Designing a minibinder against ribosomal protein uL13

The target was large ribosomal subunit protein uL13 from the DPANN group.

Target sequence: MIVNADGAILGRLASKIAKELLRGENVIVVNSEKIVISGNPEAIFKRFHEKKDRGYSSKGPFYPKYPDRILVRSIRGMLPYKKEKGKKALKKLKVYYGNPDNLKGEKISKTSEDLECKFVNLEQVCKKLGAKLG

Starting binder: SREKVIAKFKAFYAKIVKFAAEVKDKEFKAALKEAVAYLEKVEKEGKFDQEKMADLNYERGAASGGDGDFALLLLIELYLILVDLFDDDDDYFY

A model of the two together, with the target as the first chain:
């Protein structure tokens, strides 16, 4: 299946993809940089910045700097990825920044259009973490 | 090193407990409290159920929105730390 992640809420999208991977579906995700995190943008940026600068974890950020890797890590955290069924599920996942092959993906989860609160996309968050996107 | 991984675990555990007190979304707050209870059990018993933690993270993702997305990312990072701590051998760490 081909998923258009534009406007998708990170946690909801990740859980739906994890479910499909466990069912045996191959999943391709495009536009990962357009995935959103709900909440006040200034609070979100502050929280990500604090995590990067934390003292006894001072050896860099805990999160990847890139949107596609953030989604993959989120899905991995919803799978028993050290066990055979989790390893097999993850091998069926491919996540892209943008849409390099111009694939027609479908939206499979609640999007930012349905949110009553503010949000930021992963591209904005990753730029704050020092990512070179493009 | 194991000492560094244990320090990371304790840091994230403390942060999750603090954040659970601040979360306003009822469903996510309840899920965070359940995760904290499970982490207390893991700390006491020295055993970790990877499928249980993954399932808890899945449930939180399905309900995400509002303040919950950042808390979910913290829980996922804690899960990855725990998997690293109990890595590959699944042997008890007592």
């Amino acid at each position: 299946m081909i998923v258009n992640a534009d406007g998708a809420i990170l946690g909801r999208l990740a859980s739906k993809i994890a479910k499909e991977l466990l069912r045996g579906e191959n999943v391709i995700v495009v536009n990962s940089e357009k995935i959103v995190i709900s909440g006040n943008p200034e609070a979100i940026f502050k929280r990500f910045h604090e995590k990067k600068d934390r003292g006894y974890s001072s050896k860099g950020p805990f999160y990847p700097k890139y949107p596609d890797r953030i989604l993959v890590r989120s899905i991995r955290g919803m799978l028993p990825y050290k066990k055979e069924k989790g390893k097999k599920a993850l091998k069926k996942l491919k996540v892209y920044y943008g849409n390099p092959d111009n694939l027609k993906g479908e939206k499979i989860s609640k999007t930012s259009e349905d949110l009553e609160c503010k949000f930021v996309n992963l591209e904005q968050v990753c730029k704050k973490l020092g990512a070179k996107l493009g | 090193s194991r000492e560094k991984v244990i320090a990371k675990f304790k840091a994230f555990y403390a942060k999750i407990v603090k954040f659970a007190a601040e979360v306003k979304d009822k469903e996510f707050k309840a899920a965070l409290k359940e995760a904290v209870a499970y982490l207390e059990k893991v700390e006491k018993e020295g055993k970790f159920d990877q499928e249980k933690m993954a399932d808890l993270n899945y449930e939180r993702g399905a309900a995400s929105g509002g303040d919950g997305d950042f808390a979910l990312l913290l829980l996922i990072e804690l899960y990855l730390i725990l998997v690293d701590l109990f890595d590959d051998d699944d042997d008890y760490f007592y």

Every structure here was computed, and every verdict on binding came from a predicted interface rather than a measurement.

1. We began with the starting binder as the reference and made E51->Y/F70->Y/L73->M. E51 had salt-bridged to target K83 and K85, F70 lay against target R47 and F48, and L73 against target L10, F48 and Y63. By the model's reckoning, the variant was a far weaker binder, and we dropped it. It had no reliable docked position. Losing an acid beside the lysines may have hurt, but the mutations could not be separated.

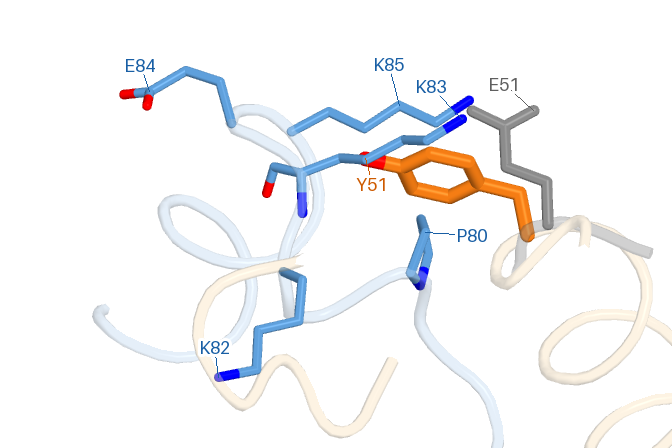
Binder E51->Y, overlaid on the earlier pose near target K83 and K85, with the old side chain gray, the new one orange and target residues blue. Here and below, any dashes link polar atoms that lie close in one sampled model; the text goes by what most predictions agree on, which may be fewer bonds.

2. Next came F70->Y/I76->V, where F70 touched target R47 and F48, and I76 rested on target R73, S74 and G77. The predicted binding call was about unchanged, so the reference stayed. Both new side chains kept the same partners. That tolerance suggested F70->Y had not been the main trouble in the first design.

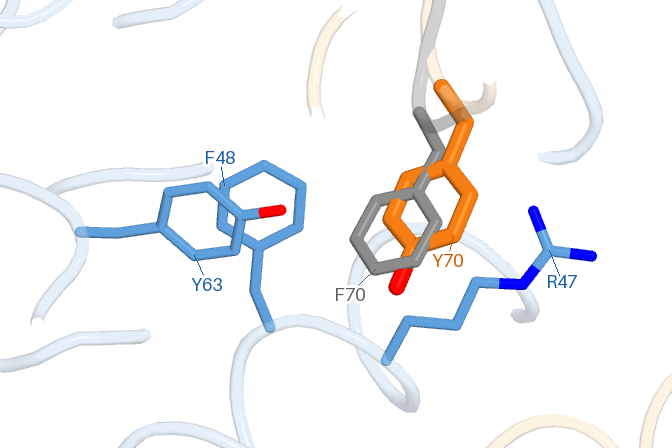
Binder F70->Y beside target R47, F48 and Y63.

3. In F12->H/Q50->M/E77->N, F12 and E77 had both touched target F62, E77 had salt-bridged to target R73, and Q50 had hydrogen-bonded to the backbone of target Y81 and K82. Against the target, the combination made for a far worse predicted binder and was discarded. No dependable complex emerged. Methionine cannot make glutamine's hydrogen bonds and asparagine has no charge, so several losses were plausible.

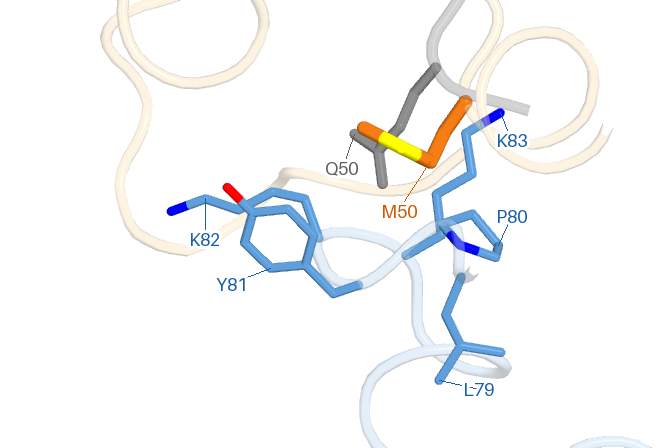
Binder Q50->M, overlaid on the earlier pose beside target L79 through K83.

4. K8->E reversed a charge on the first helix, where the lysine only grazed target S57. Given this mutation, the variant was expected to surpass the reference, and it became the new one. The glutamate merely brushed target F62, while binder I81 came to rest on that ring. Direct contacts explained little, though an acid probably suited this lysine- and arginine-rich surface.

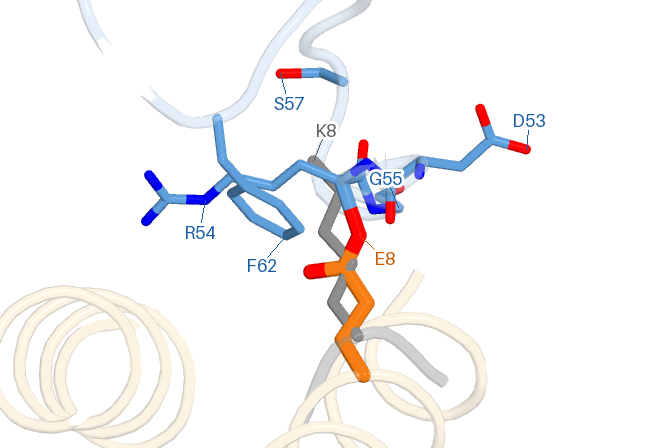
Binder K8->E near target R54, S57 and F62.

5. With E8->D/D69->Q/D88->K, we changed the residue brushing target F62, an aspartate hydrogen-bonded to target S38, and a loop residue with no lasting contact. Under these mutations, the interface was predicted to become far weaker, and none was kept. Q69 still touched target S38 but lost the hydrogen bond, and D8 and K88 had no stable partner. The binder also became less negative, which may have added to the cost.

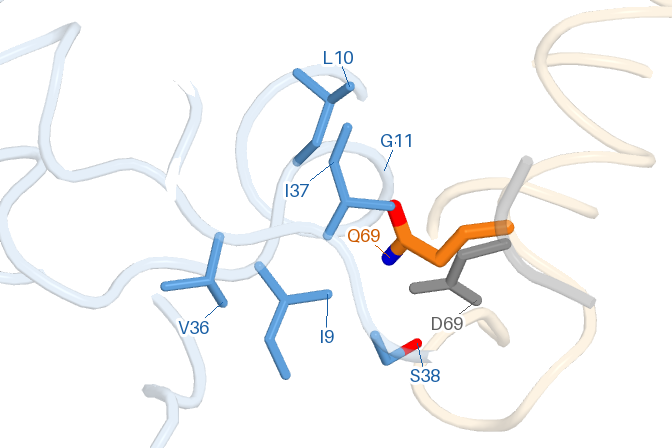
Binder D69->Q beside target G11, I37 and S38.

6. E8->I/N57->L replaced the lightly engaged glutamate and an asparagine that hydrogen-bonded to the backbone of target G77. By the model's reckoning, this was a far weaker binder, so the reference held. The model could not place it with confidence. Leucine cannot supply that hydrogen bond, and isoleucine removed the helpful acid, so either could have mattered.

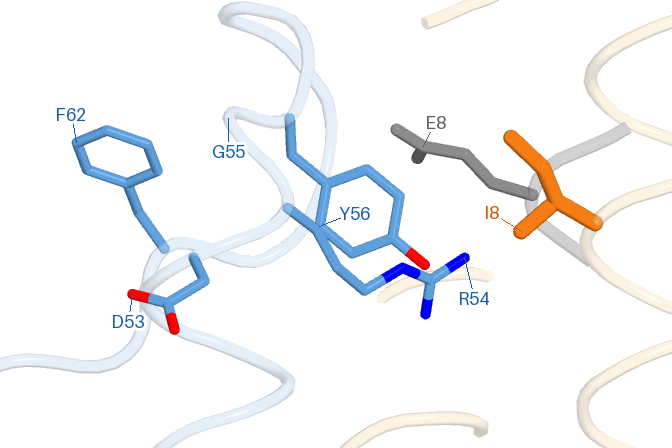
Binder E8->I near target R54, Y56 and F62.

7. Then came A54->L/S64->N/D88->G. A54 sat against target M78 and L79, S64 touched target G11 and hydrogen-bonded through its backbone to target R12, and D88 had no regular partner. The predicted binding call was greatly weakened, and we set the design aside. Its docking was too uncertain to read, although larger side chains at 54 and 64 may have crowded close contacts.

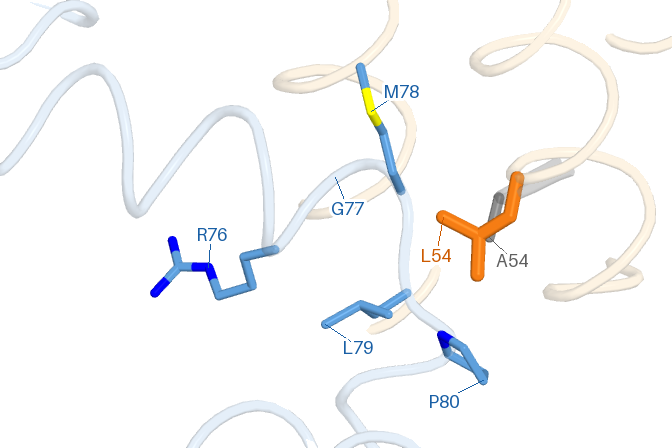
Binder A54->L, overlaid on the earlier pose beside target M78, L79 and P80.

8. G61->Y put a ring on a third-helix residue whose backbone hydrogen-bonded to the backbone of target R12. Against the target, it made for a far worse predicted binder and was rejected. This mutation alone left no trustworthy pose. The likely reason was that the backbones approached too closely to admit a bulky side chain.

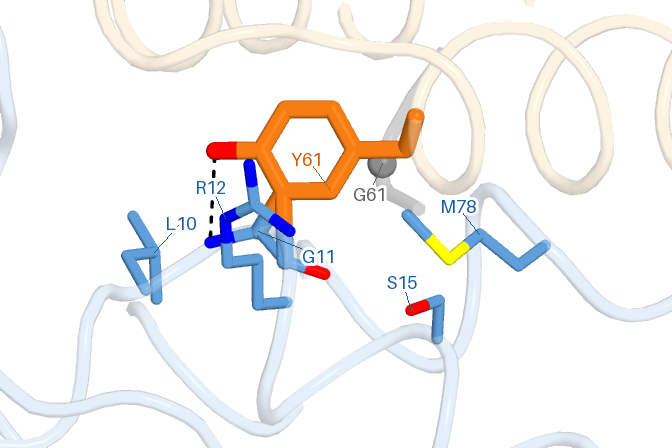
Binder G61->Y beside target G11, R12 and S15.

9. D87->A removed an aspartate that salt-bridged to target K82. Given this mutation, the variant was expected to roughly equal the reference, which we retained. Alanine still touched that lysine, and binder Q50 gained contact with it. The salt bridge appeared dispensable, perhaps because it lay at the edge of the interface.

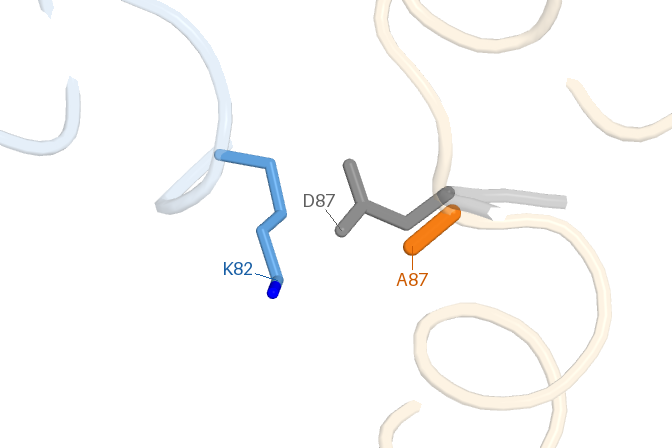
Binder D87->A beside target K82.

10. F12->E/L80->E exchanged hydrophobic residues for acids. F12 had leaned on target F62, and L80 on target R73 and Y81. Under these mutations, the interface was predicted to become stronger, and the design became the reference. E12 salt-bridged to target R47, K51 and R54, E80 to target R73 and R76, and binder E8 now reached target K51. Pairing with these basic clusters probably outweighed the lost packing, though neither mutation was tested alone.

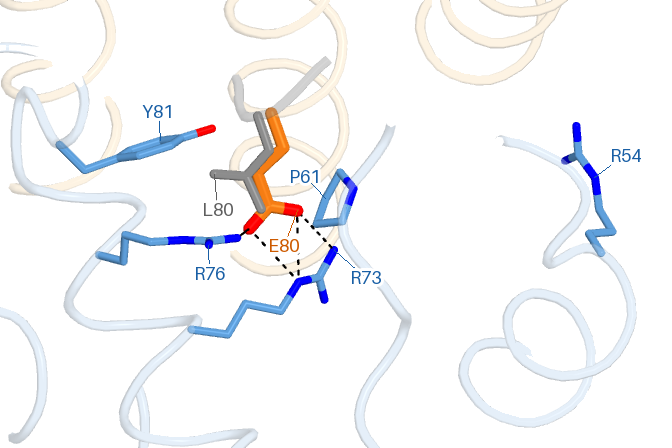
Binder L80->E among target P61, R73, R76 and Y81.

11. In K15->F/A54->L, K15 had salt-bridged to target E50 while lying near the like charges of target R47 and R54, and A54 touched target M78 and L79. By the model's reckoning, the variant was a weaker binder, and it was not kept. F15 rested on target K51, with no salt bridge. L54 additionally reached target P80, while binder Q50 lost its contact there and its hydrogen bond to the backbone of target Y81. The leucine may have displaced that neighbour, but its effect was not isolated.

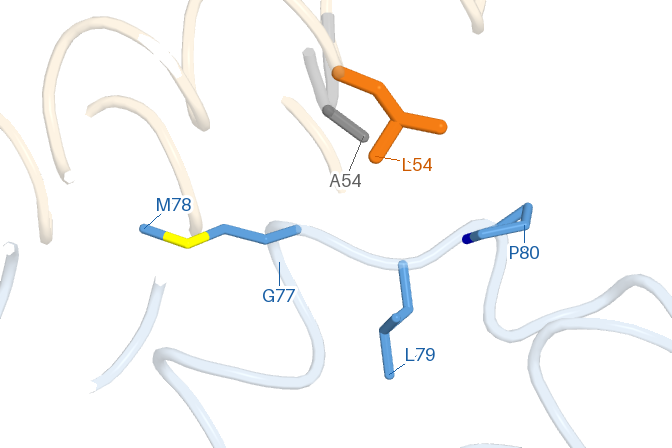
Binder A54->L beside target G77, M78, L79 and P80.

12. Y79->L changed a tyrosine that lay against target G77 and Y81 and hydrogen-bonded to the backbone of target L79. The predicted binding call was weakened, leaving the reference in place. Of those contacts, leucine kept only target G77. The site seemed to need both the ring's reach and its hydroxyl.

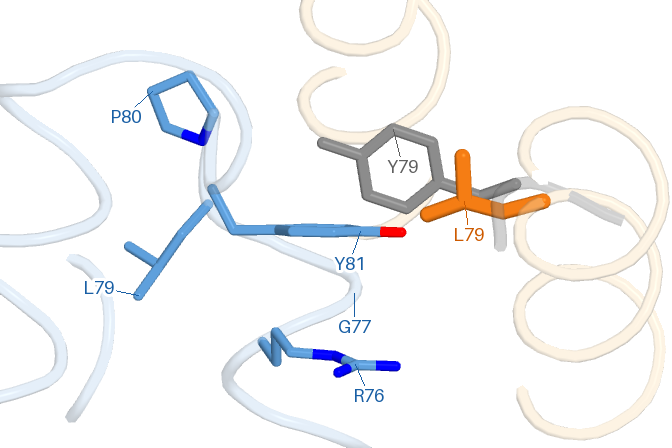
Binder Y79->L beside target G77, L79 and Y81.

13. L74->M/I81->L/D84->E made conservative changes along the fourth helix. L74 touched target R47, I81 no longer had a consistent partner, and D84 touched target K59. Against the target, the set made for a better predicted binder and became the reference. L81 settled on target P61, E84 stayed on target K59, and M74 barely reached target R47, to which the backbone of binder L73 now hydrogen-bonded. The helix may have seated better, but no single mutation could take the credit.

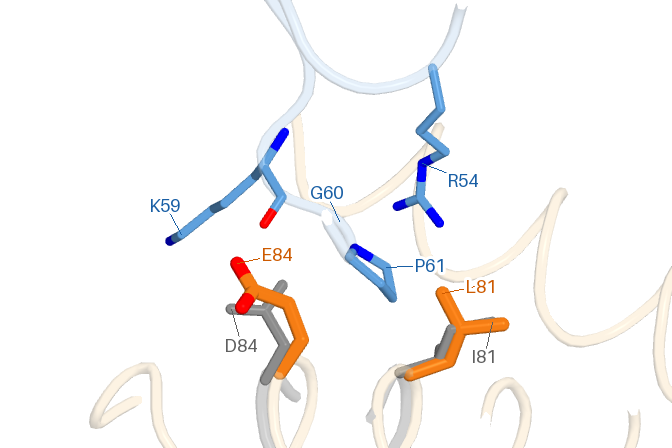
Binder D84->E and I81->L near target K59, G60 and P61.

14. V83->I added a methyl group to a residue nestled against target Y81 and K82. Given this mutation, the variant was expected to about match the reference, so we kept valine. Isoleucine held both contacts, while binder Q50 lost its packing on target K82. The slight extra bulk apparently fitted without offering anything.

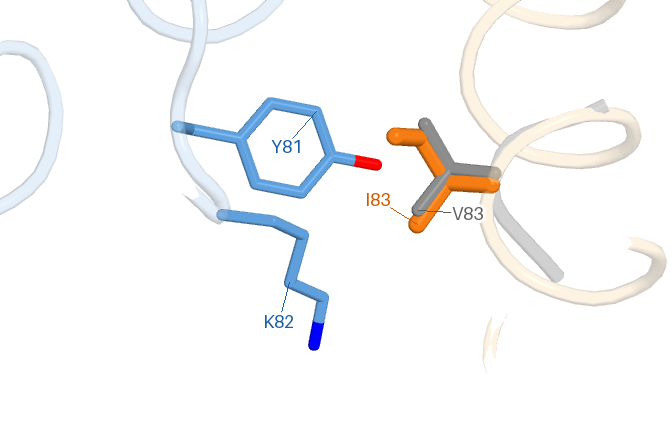
Binder V83->I beside target Y81 and K82.

15. Next was E12->P/Q50->I/D67->S. E12 salt-bridged to target R47 and K51, Q50 touched target P80 and K82 and hydrogen-bonded to the latter's backbone, and D67 skimmed target S38 through N40. Under these mutations, the interface was predicted to become far weaker, and we dropped them. P12 had no lasting contact, I50 touched target P80, K82 and K83 without the hydrogen bond, and S67 remained marginal. Lost polar contacts probably hurt, and proline may also have distorted the first helix.

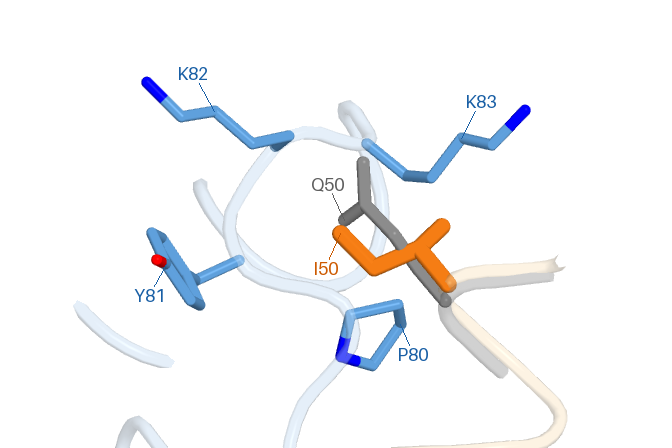
Binder Q50->I beside target P80, Y81, K82 and K83.

16. V83->Y returned to the valine against target Y81 and K82. By the model's reckoning, the variant was a far weaker binder, and the reference stood. Tyrosine touched only target K82, and farther away binder Y58 lost target M78 and binder L73 lost target R47. A site that had accepted isoleucine was probably too tight for this ring, which shifted the binder.

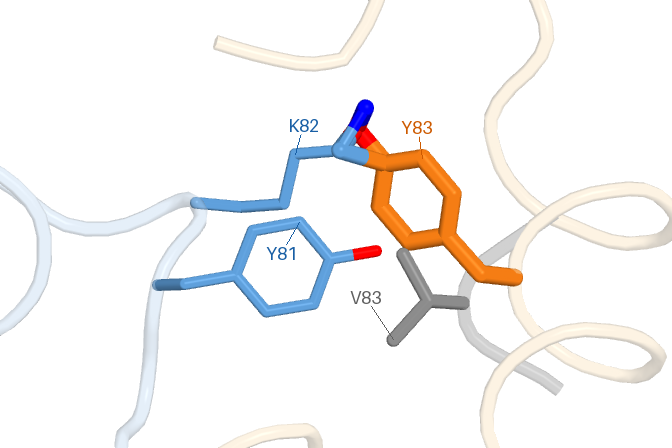
Binder V83->Y beside target Y81 and K82.

17. In K4->Q/E77->N/L81->H, K4 had no steady partner and L81 rested on target P61. E77 by now salt-bridged to target R47, K51 and R54 and hydrogen-bonded to target Y63. The predicted binding call was greatly weakened, and the design was discarded. N77 only grazed the target, while Q4 and H81 had no stable contact. Losing the charge at 77 was the likeliest cause, consistent with design 3, though that mutation never appeared alone.

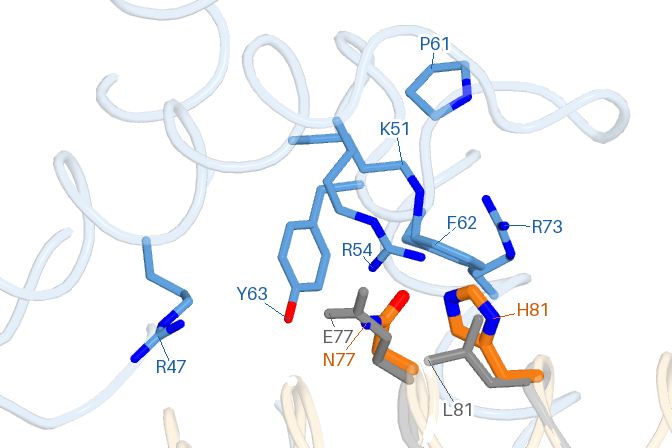
Binder E77->N and L81->H near target R47, K51, R54, P61 and Y63.

18. Y58->F removed the hydroxyl from a ring lying against target S15 and M78. Against the target, it made for an essentially unchanged predicted binder, so tyrosine stayed. Phenylalanine kept both contacts, suggesting that the ring did the work here.

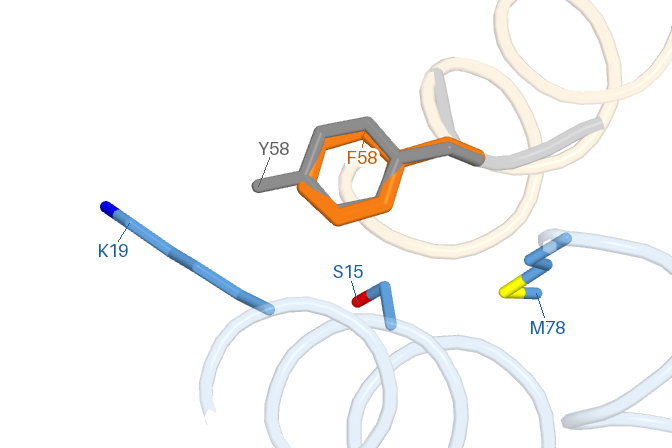
Binder Y58->F beside target S15, K19 and M78.

The best design overall was design 13, carrying K8->E/F12->E/L74->M/L80->E/I81->L/D84->E. It was predicted to bind far better than the starting binder, with a confidently modelled interface.

Final binder: SREKVIAEFKAEYAKIVKFAAEVKDKEFKAALKEAVAYLEKVEKEGKFDQEKMADLNYERGAASGGDGDFALLMLIELYELLVELFDDDDDYFY

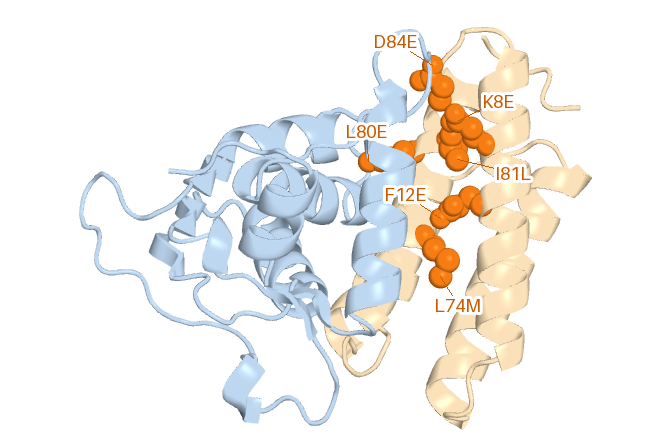
The whole final complex, with the target pale blue, the binder pale orange and side chains that differ from the start as orange spheres.

So what did this target want? The predictions favored acids facing its basic clusters: binder E8, E12 and E77 toward target R47, K51 and R54, and binder E80 toward target R73 and R76. Not every salt bridge counted equally, since binder D87 could be replaced at no clear predicted cost.

Around those charges, the favored binder packed F70 and L73 against the target helix bearing R47, L81 on target P61, and an aromatic ring at 58 on target M78. It had valine or isoleucine at 76 and 83, and a tyrosine at 79 that both packed and hydrogen-bonded. Binder Q50, N57 and D69 hydrogen-bonded to the target's backbone, and the predictions favored keeping them, although they were only changed alongside other mutations.

The clearest things to avoid, by these predictions, were a large ring at binder position 61 or 83 and trading Y79 for leucine. Designs that enlarged A54 or removed the acid at 12 or 77 also fared worse. The model favored a binder that met the target's positive charges with glutamates and stayed small where the two proteins came closest.